A leucine in one of the target's loops is the hub of this site: framework, CDR2 and CDR3 residues of the starting nanobody all converge on it. The target is a NAD(P)-binding domain-containing protein from Pseudomonadota. All structures and binding effects described here are calculated, and none is measured.

Target sequence: MTTLFIAGASGLVGGRALALALADARVTRVIAPTRRPLLAHASLENPRLEALIDDAAPEGWRADGAICALGTTRKVAGSDAAFRAVDHDLVLAIAQRLRGAGVQRFTLVSSVGADPRSRVLYTRTKGEVEEAIGRLGFPSLTILRPGFLEGERAEYRPFERVVGAVLRLAGPVLPRSARVSPVSTVARLAVETAIAGSTGTRIIGPGEIAE

Starting nanobody, numbered sequentially like the target: QVQLVESGGGLVQAGDSLRLSCAASGRLSSRGLRAWFRQAPGKEREFVAAIVWDIGLTYYADSVRGRFTISKDNAKNTVNLRMNSLKSEDTAIYYCAANEGGGRALTADPNDYDYWGQGTQVTVSS

Predicted starting complex, target first:
């Protein structure tokens, strides 16, 4: 019987992970903070994200496993600083609170190409947050590095759909780092590793996700 | 083009049961929500029930939990709402709705649904 914490439950991967967690017989309680309310469910606690962060009490952070699927882009965030505030500062703050509350298993949804020495803001930020979370000492840390995410998007753009279809058809012949990452597979791996992830640190890239 | 067509509405007595159906045509994401909303006279459209199509996870508004059951029929591409122990407060136009998923998971906000049916009237008399 497992309590899970899910950050980013309104997003593409996080929303799917929430649905999978709520449908999983092993999971009896999910804490999923969001800015906007989610559909109510008997197993779901859905606090406002800002209220949870401001509250010093550790009870709202106690869980057996956690998934952080928070993320934005520079374009959506509007500036470098706004992007880093979410993809680095907020992610790290949440991980720190969860570690302090005794969470044993942490799964981070990062990105292929994450590298703290990258000259590209996106991959550098992802790499820096991976490194910082790695120093927190979670007994079980899983870092998922999906590539191009394939899923049903409300804001679909025609070029991205065509590219996704081409990459899916060519999957076995592409380099592992260029393979499409199905949103459902990323979410399923996040839930599985938050429930039963092995001791130590594991990095799972696009090739292994595509399998 | 996606189209949603509701059926099964009507006039019933309090305590009765009724079954609504919503047939979808066109292509909808299997990972999205199929949902029922309702709108009583003079009130805003409110969430009733939803199902995540591929995994079958269901949600219910508190006012209908235990009395209503949402279900699906994959072969007919149909979502159903079985309504038991109907009350006069259940009188409304019932709308079928669907979204494509893709980051809009698990929402009761009508603005996060992409497709809507025209509605079917349910009237519960005392």
């Amino acid at each position: 019987m497992t309590t899970l914490f899910i950050a980013g439950a309104s997003g593409l991967v996080g929303g799917r992970a929430l649905a999978l967690a709520l449908a999983d017989a092993r999971v009896t309680r999910v804490i999923a903070p969001t800015r906007r309310p989610l559909l109510a469910h008997a197993s779901l606690e859905n606090p406002r994200l800002e209220a949870l962060i401001d509250d010093a009490a550790p009870e709202g952070w106690r869980a057996d496993g956690a998934i952080c699927a928070l993320g934005t882009t520079r374009k959506v965030a509007g500036s470098d600083a706004a992007f880093r505030a979410v993809d680095h500062d907020l992610v790290l703050a949440i991980a720190q609170r969860l570690r302090g509350a005794g969470v044993q298993r942490f799964t981070l949804v990062s990105s292929v190409g994450a590298d703290p020495r990258s000259r590209v803001l996106y991959t550098r930020t992802k790499g820096e947050v991976e490194e910082a979370i790695g120093r927190l000492g979670f007994p079980s840390l899983t870092i998922l590095r999906p590539g191009f995410l394939e899923g049903e998007r409300a804001e679909y753009r025609p070029f991205e759909r065509v590219v996704g279809a081409v990459l899916r058809l060519a999957g076995p012949v592409l380099p592992r780092s260029a393979r499409v990452s199905p949103v459902s597979t990323v979410a399923r791996l996040a839930v599985e590793t938050a429930i039963a992830g092995s001791t130590g640190t594991r990095i799972i890239g696009p090739g292994e996700i595509a399998e | 083009q996606v189209q949603l067509v509701e059926s099964g509405g009507g006039l019933v007595q309090a305590g009765d049961s009724l079954r609504l159906s919503c047939a979808a045509s066109g292509r909808l994401s299997s990972r999205g929500l199929r949902a029922w909303f309702r709108q009583a006279p003079g009130k805003e459209r409110e969430f009733v029930a939803a199902i995540v199509w591929d995994i079958g996870l269901t949600y219910y508004a508190d006012s209908v939990r235990g009395r209503f059951t949402i279900s699906k029929d994959n072969a007919k591409n149909t979502v159903n709402l079985r309504m038991n122990s109907l009350k006069s407060e259940d009188t409304a136009i019932y709308y079928c709705a669907a979204n494509e998923g893709g980051g809009r998971a698990l929402t009761a906000d009508p603005n996060d649904y992409d497709y809507w049916g025209q509605g079917t009237q349910v009237t519960v008399s005392s």

The leucine is target L39. Nearby, a target helix presents R16, A19, L22 and A23, while target loops contribute R36, E152, R153 and R157. Each step mutates the nanobody and is compared with the parent sequence, the best design up to that point.

Step 1 combines R31E in CDR1 with G103R in CDR3. R31 forms a salt bridge with target E152, hydrogen-bonds to S184 and lies against the similarly charged R16; G103 grazes target S10, G11 and L12. The pair comes out ahead in the prediction and becomes the parent sequence. E31 gives up the salt bridge but keeps the other contacts, and R103 remains peripheral. Relief of repulsion with target R16 may help, although the mutations cannot be credited separately.

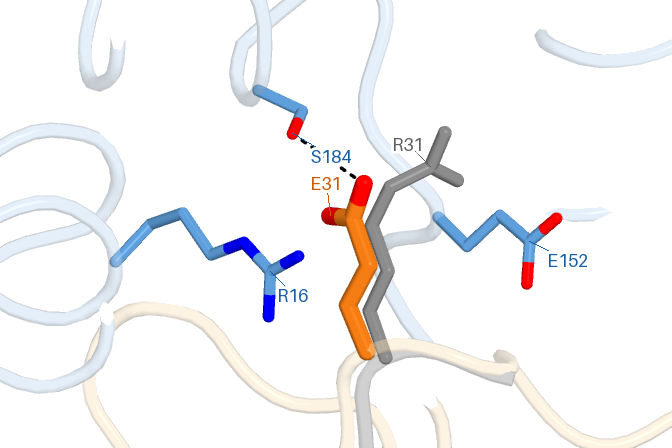
R31E beside target R16, E152 and S184, with the old side chain gray, the new one orange and target residues blue. Each close-up shows one of several predicted models, with close polar atoms joined by dashes; the text goes by what most predictions agree on, which may be fewer bonds.

Step 2 introduces L106A and D109W in CDR3. L106 rests on target L18 and A19 and makes a backbone hydrogen bond with L39, while D109 pairs with target R36. Predicted affinity is essentially unchanged, so the parent sequence stays. A106 retains the backbone bond and touches target L38, W109 lies against R36, and binder A108 gains contact with L39. The new packing may offset what is lost.

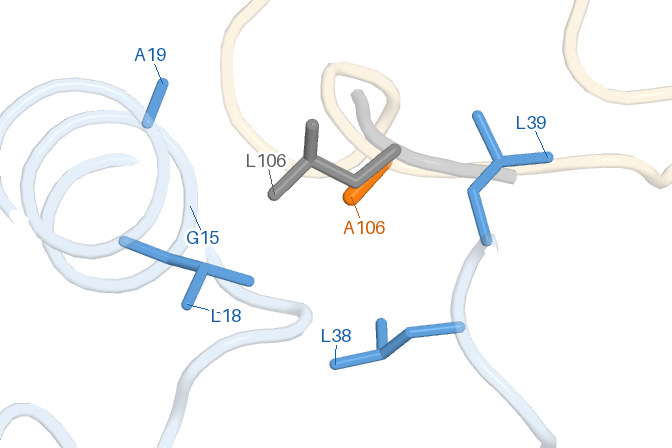
L106A with target G15, L18, A19, L38 and L39.

Step 3 tests E31Y with I55Q in CDR2. E31 contacts target R16 and S184, and I55 sits on target A19 and L20. The variant is a far poorer predicted binder and is dropped. No reliable pose emerges, so the cause is uncertain; losing an acid near an arginine and placing an amide on a nonpolar patch could both be costly.

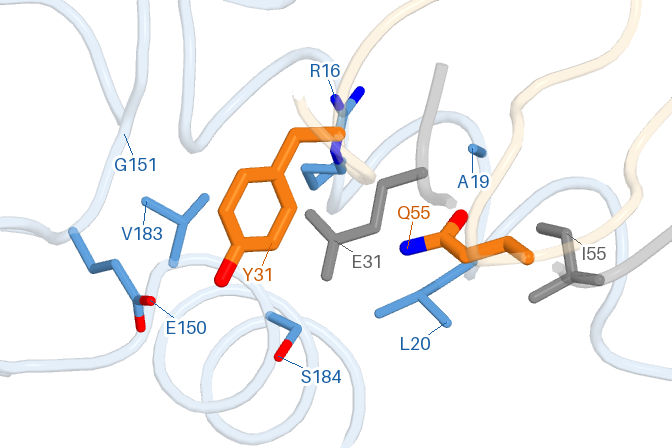
E31Y and I55Q with target residues including R16, A19, L20 and S184.

Step 4 makes G102D and L106W. G102 only brushes target G11 and L12, and L106 contacts target L18, A19 and L39. This design outperforms the parent sequence in silico and replaces it. D102 reaches target G151, while W106 covers A19 and preserves the backbone bond to L39. An added acid may suit this arginine-rich surface, and a broad ring may fit over the small alanine, but neither effect is isolated.

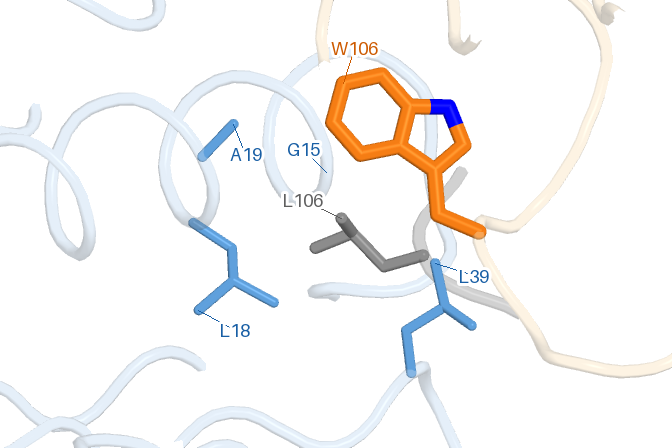
L106W with target G15, L18, A19 and L39.

Step 5 brings L57H and T58P into CDR2. L57 lies across target A19, L22 and A23, whereas T58 scarcely reaches target H41. Predicted affinity falls sharply, and both are discarded. H57 hydrogen-bonds to H41 but leaves A19, and P58 has no stable contact. Despite new CDR1 contacts, the bond from W106 to target L39 and the salt bridge from D109 to target R36 disappear, suggesting that a polar ring or a rigid proline here shifts the whole nanobody.

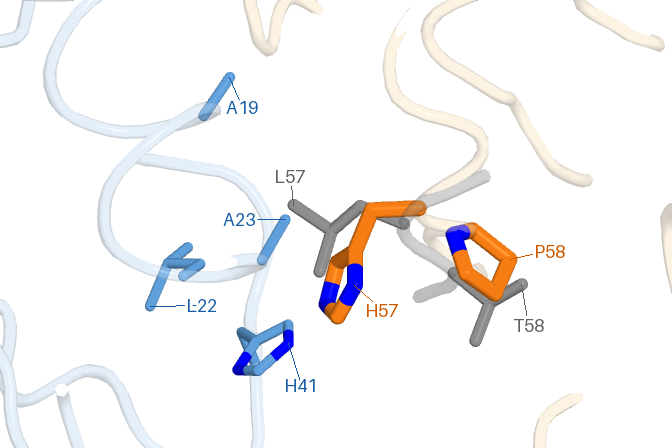
L57H and T58P with target A19, L22, A23 and H41.

Step 6 pairs T58V with R103L. T58 is at the edge of target H41, and R103 now lies against target R157 despite their like charges. The variant comes out behind in the prediction and is set aside. V58 stays marginal, and L103 trades R157 for a glancing contact with target G11 and L12. Losing the arginine may be responsible, but the valine cannot be excluded.

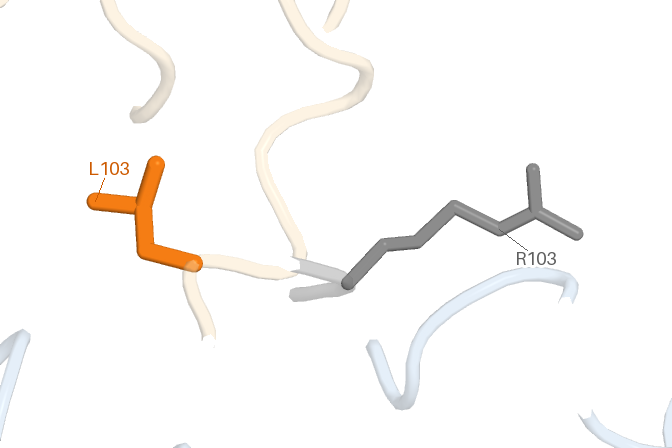
R103L, with the old binder superposed on the new pose and no target residue near enough to draw.

Step 7 makes R103W alone, again replacing the residue that touches target R157. It underperforms in silico by a wide margin, leaving the parent sequence in place. W103 settles on target G11 and L12, and binder A105 loses target S10. This isolates a preference for arginine over tryptophan, which the contacts do not readily explain, since the mutation removes an apparent repulsion.

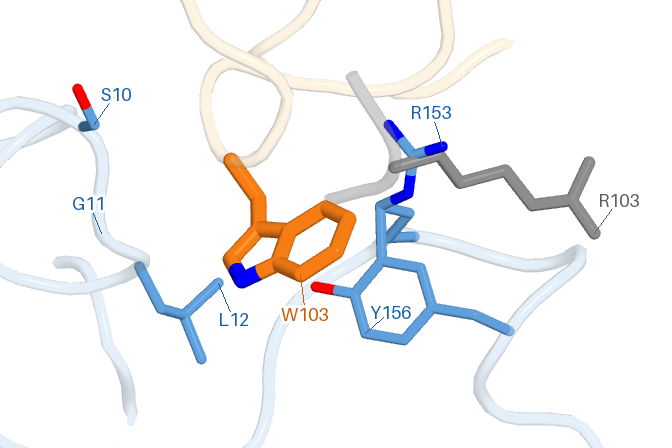
R103W with target S10, G11, L12, R153 and Y156, the old binder superposed on the new pose.

Step 8 combines E31R with L57F. E31 contacts target R16 and S184, and L57 covers target A19, L22 and A23. The design finishes far behind in the prediction and is not kept. Its pose is too uncertain to interpret, though renewed repulsion with R16 or a ring crowding the helix could contribute.

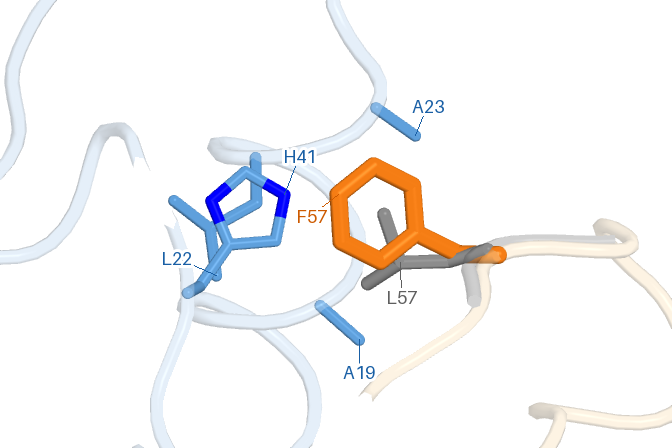
L57F with target A19, L22, A23 and H41.

Step 9 introduces Y59M in CDR2 and R104W in CDR3. Y59 rests against target L39 and H41, while R104 just reaches target R153. Predicted affinity falls, and the parent sequence is retained. M59 keeps L39 but loses H41, W104 only skims target S10 and G11, and binder A105 loses S10. A flexible chain may span the two target residues less well than a ring, although W104 could share the cost.

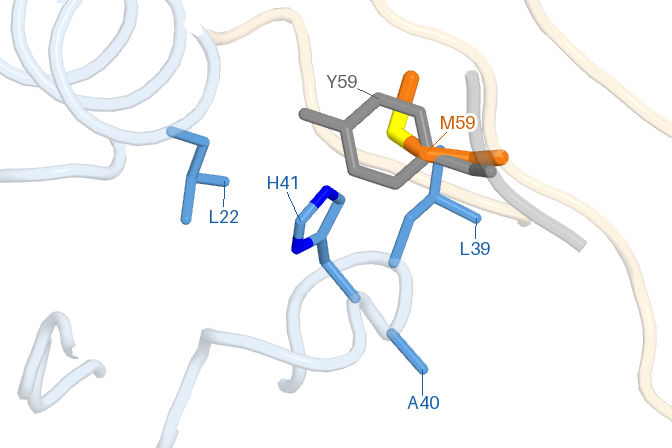
Y59M with target L22, L39, A40 and H41.

Step 10 makes Y59F, removing the hydroxyl from the ring that contacts target L39 and H41. The variant is level with the parent sequence in the prediction and does not replace it. F59 keeps both contacts and adds target L22, so the hydroxyl appears dispensable.

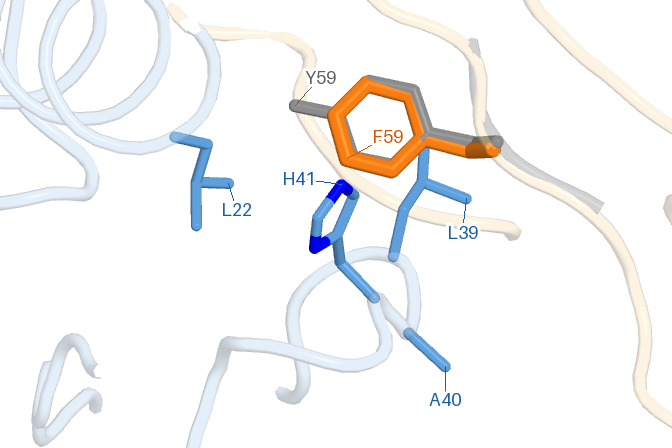
Y59F with target L22, L39, A40 and H41.

Step 11 tests D54E with Y59L in CDR2. D54 forms a salt bridge with target R16, and Y59 leans on target L39 and H41. The result is a much poorer predicted binder, which is abandoned. With no dependable pose, one can only suggest that the longer acid misplaces its charge or that leucine cannot stand in for the ring.

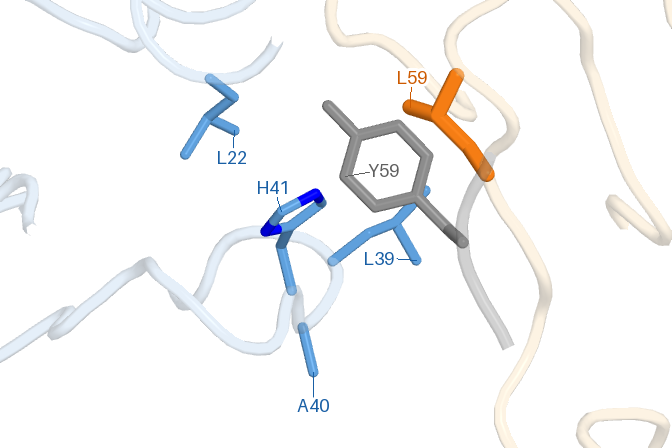
Y59L with target L22, L39, A40 and H41.

Step 12 combines R103W and R104Q. R103 lies against target R157, and R104 grazes target R153. Predicted affinity falls steeply, so the parent sequence stands. W103 now rests on R153, and Q104 brushes target S10. Because R103W alone is already very costly, this says little about glutamine.

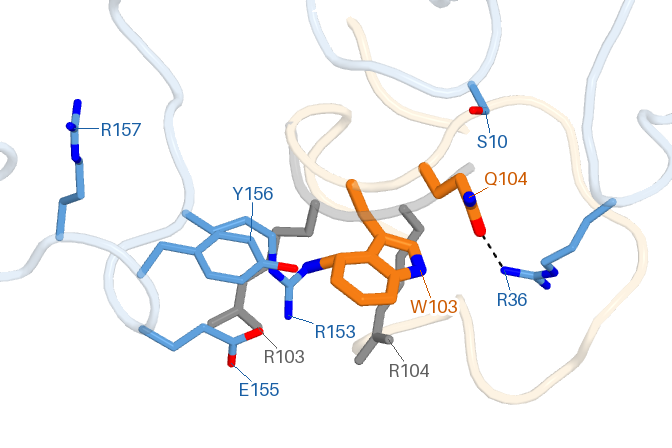
R103W and R104Q with target residues including S10, R153 and R157.

Step 13 makes T58Q and Y59R. T58 has marginal contact with target H41, while Y59 lies on target L39 and H41. The pair strongly underperforms in silico and is rejected. No trustworthy pose is obtained; a charged side chain plausibly suits L39 badly, but its effect is not separated from that of Q58.

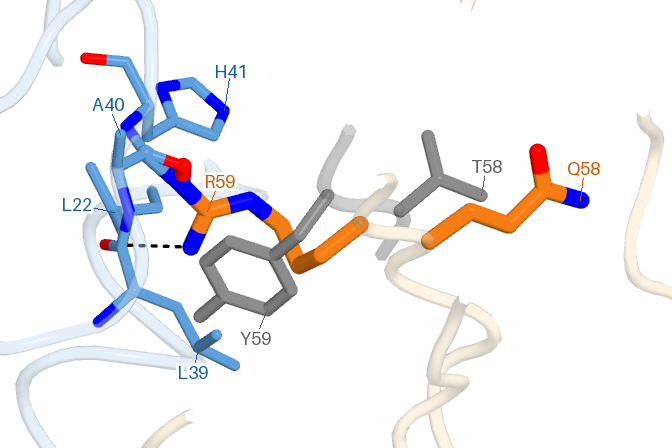
T58Q and Y59R with target L22, L39, A40 and H41.

Step 14 pairs L33V in CDR1 with R103G. L33 lightly touches target L39, and R103 contacts target R157. This design comes out well behind in the prediction and is not carried forward. V33 has no persistent contact, G103 makes a backbone hydrogen bond with target R16, and binder Y59 loses target H41. Added flexibility in CDR3 or reduced support beside L39 may disturb the fit.

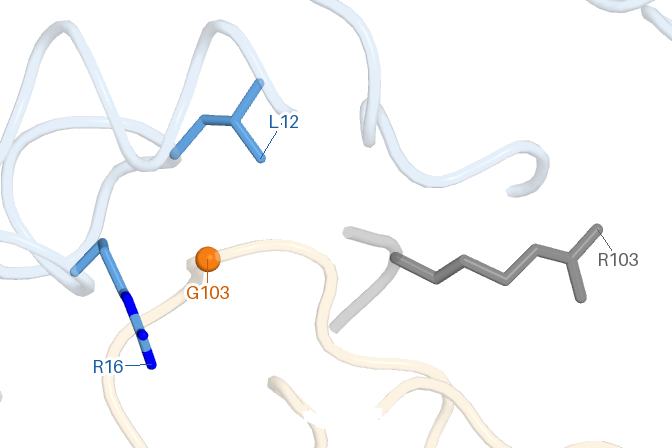
R103G with target L12 and R16, the old binder superposed on the new pose.

Step 15 makes R104N alone, at a position that only grazes target R153. It is a better predicted binder and becomes the parent sequence. N104 forms a backbone hydrogen bond with target S10, which binder A105 no longer touches. Binder S29 and S30 gain hydrogen bonds to target E152, and binder E100 meets target Y156. A short, neutral side chain probably lets the loop settle while removing a positive charge near R153.

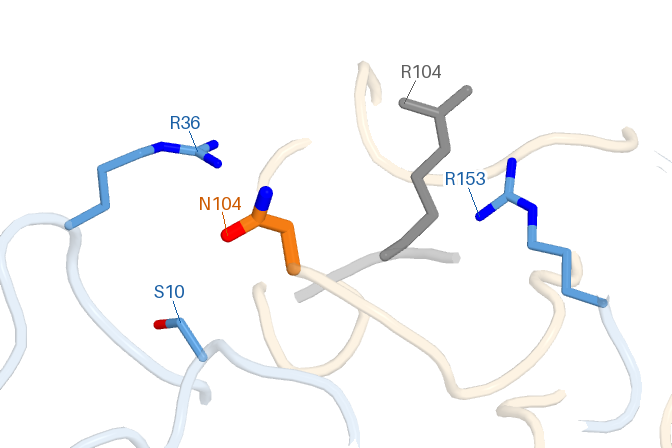
R104N with target S10, R36 and R153.

Step 16 introduces L57Y and Y59V. L57 contacts target A19, L22 and A23, and Y59 contacts target L39 and H41. Predicted affinity falls markedly, and the parent sequence is kept. The pose is unresolved, but more bulk against the helix and less against the loop may both fit poorly.

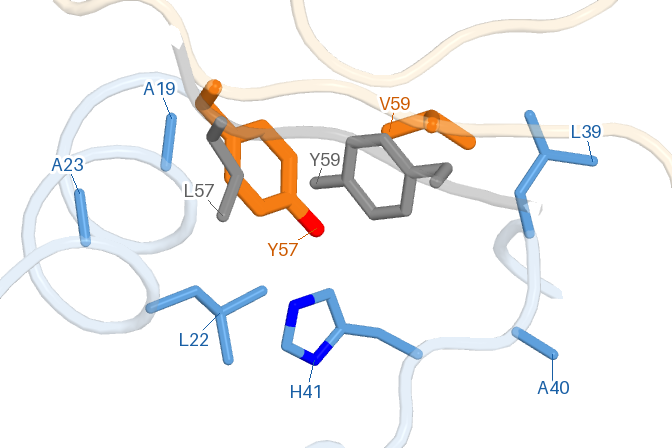
L57Y and Y59V with target A19, L22, A23, L39, A40 and H41.

The best design is that of step 15, carrying R31E, G102D, G103R, R104N and L106W. It is a far better predicted binder than the starting nanobody, and its interface is modelled with confidence.

Final sequence: QVQLVESGGGLVQAGDSLRLSCAASGRLSSEGLRAWFRQAPGKEREFVAAIVWDIGLTYYADSVRGRFTISKDNAKNTVNLRMNSLKSEDTAIYYCAANEGDRNAWTADPNDYDYWGQGTQVTVSS

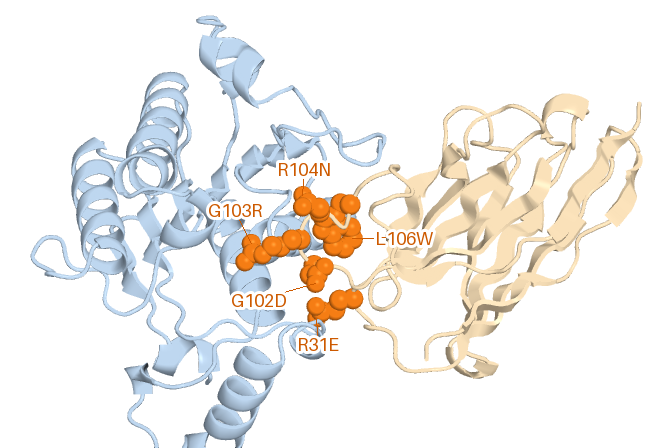
The final complex, with the target pale blue, the binder pale orange and side chains that differ from the start as orange spheres.

The predictions favor a nonpolar center bordered by acids. Binder I55 and L57 cover the target helix from A19 to A23, while F47 and an aromatic residue at 59, either tyrosine or phenylalanine, rest on target L39. Binder position 106 bonds to L39 through its backbone, whether leucine, alanine or tryptophan, with tryptophan in the best design. Around this center, binder E31 and D54 face target R16, D109 and D112 pair with target R36, and D102 and D114 pair with target R153, though the D109 bridge appears replaceable. In CDR3, the predictions prefer asparagine to arginine at 104, but favor keeping arginine at 103 despite nearby target R157. They argue against tryptophan at 103 and, on the weaker evidence of paired mutations, against rings at 57, nonaromatic residues at 59, a polar residue at 55 and losing the acid at 31.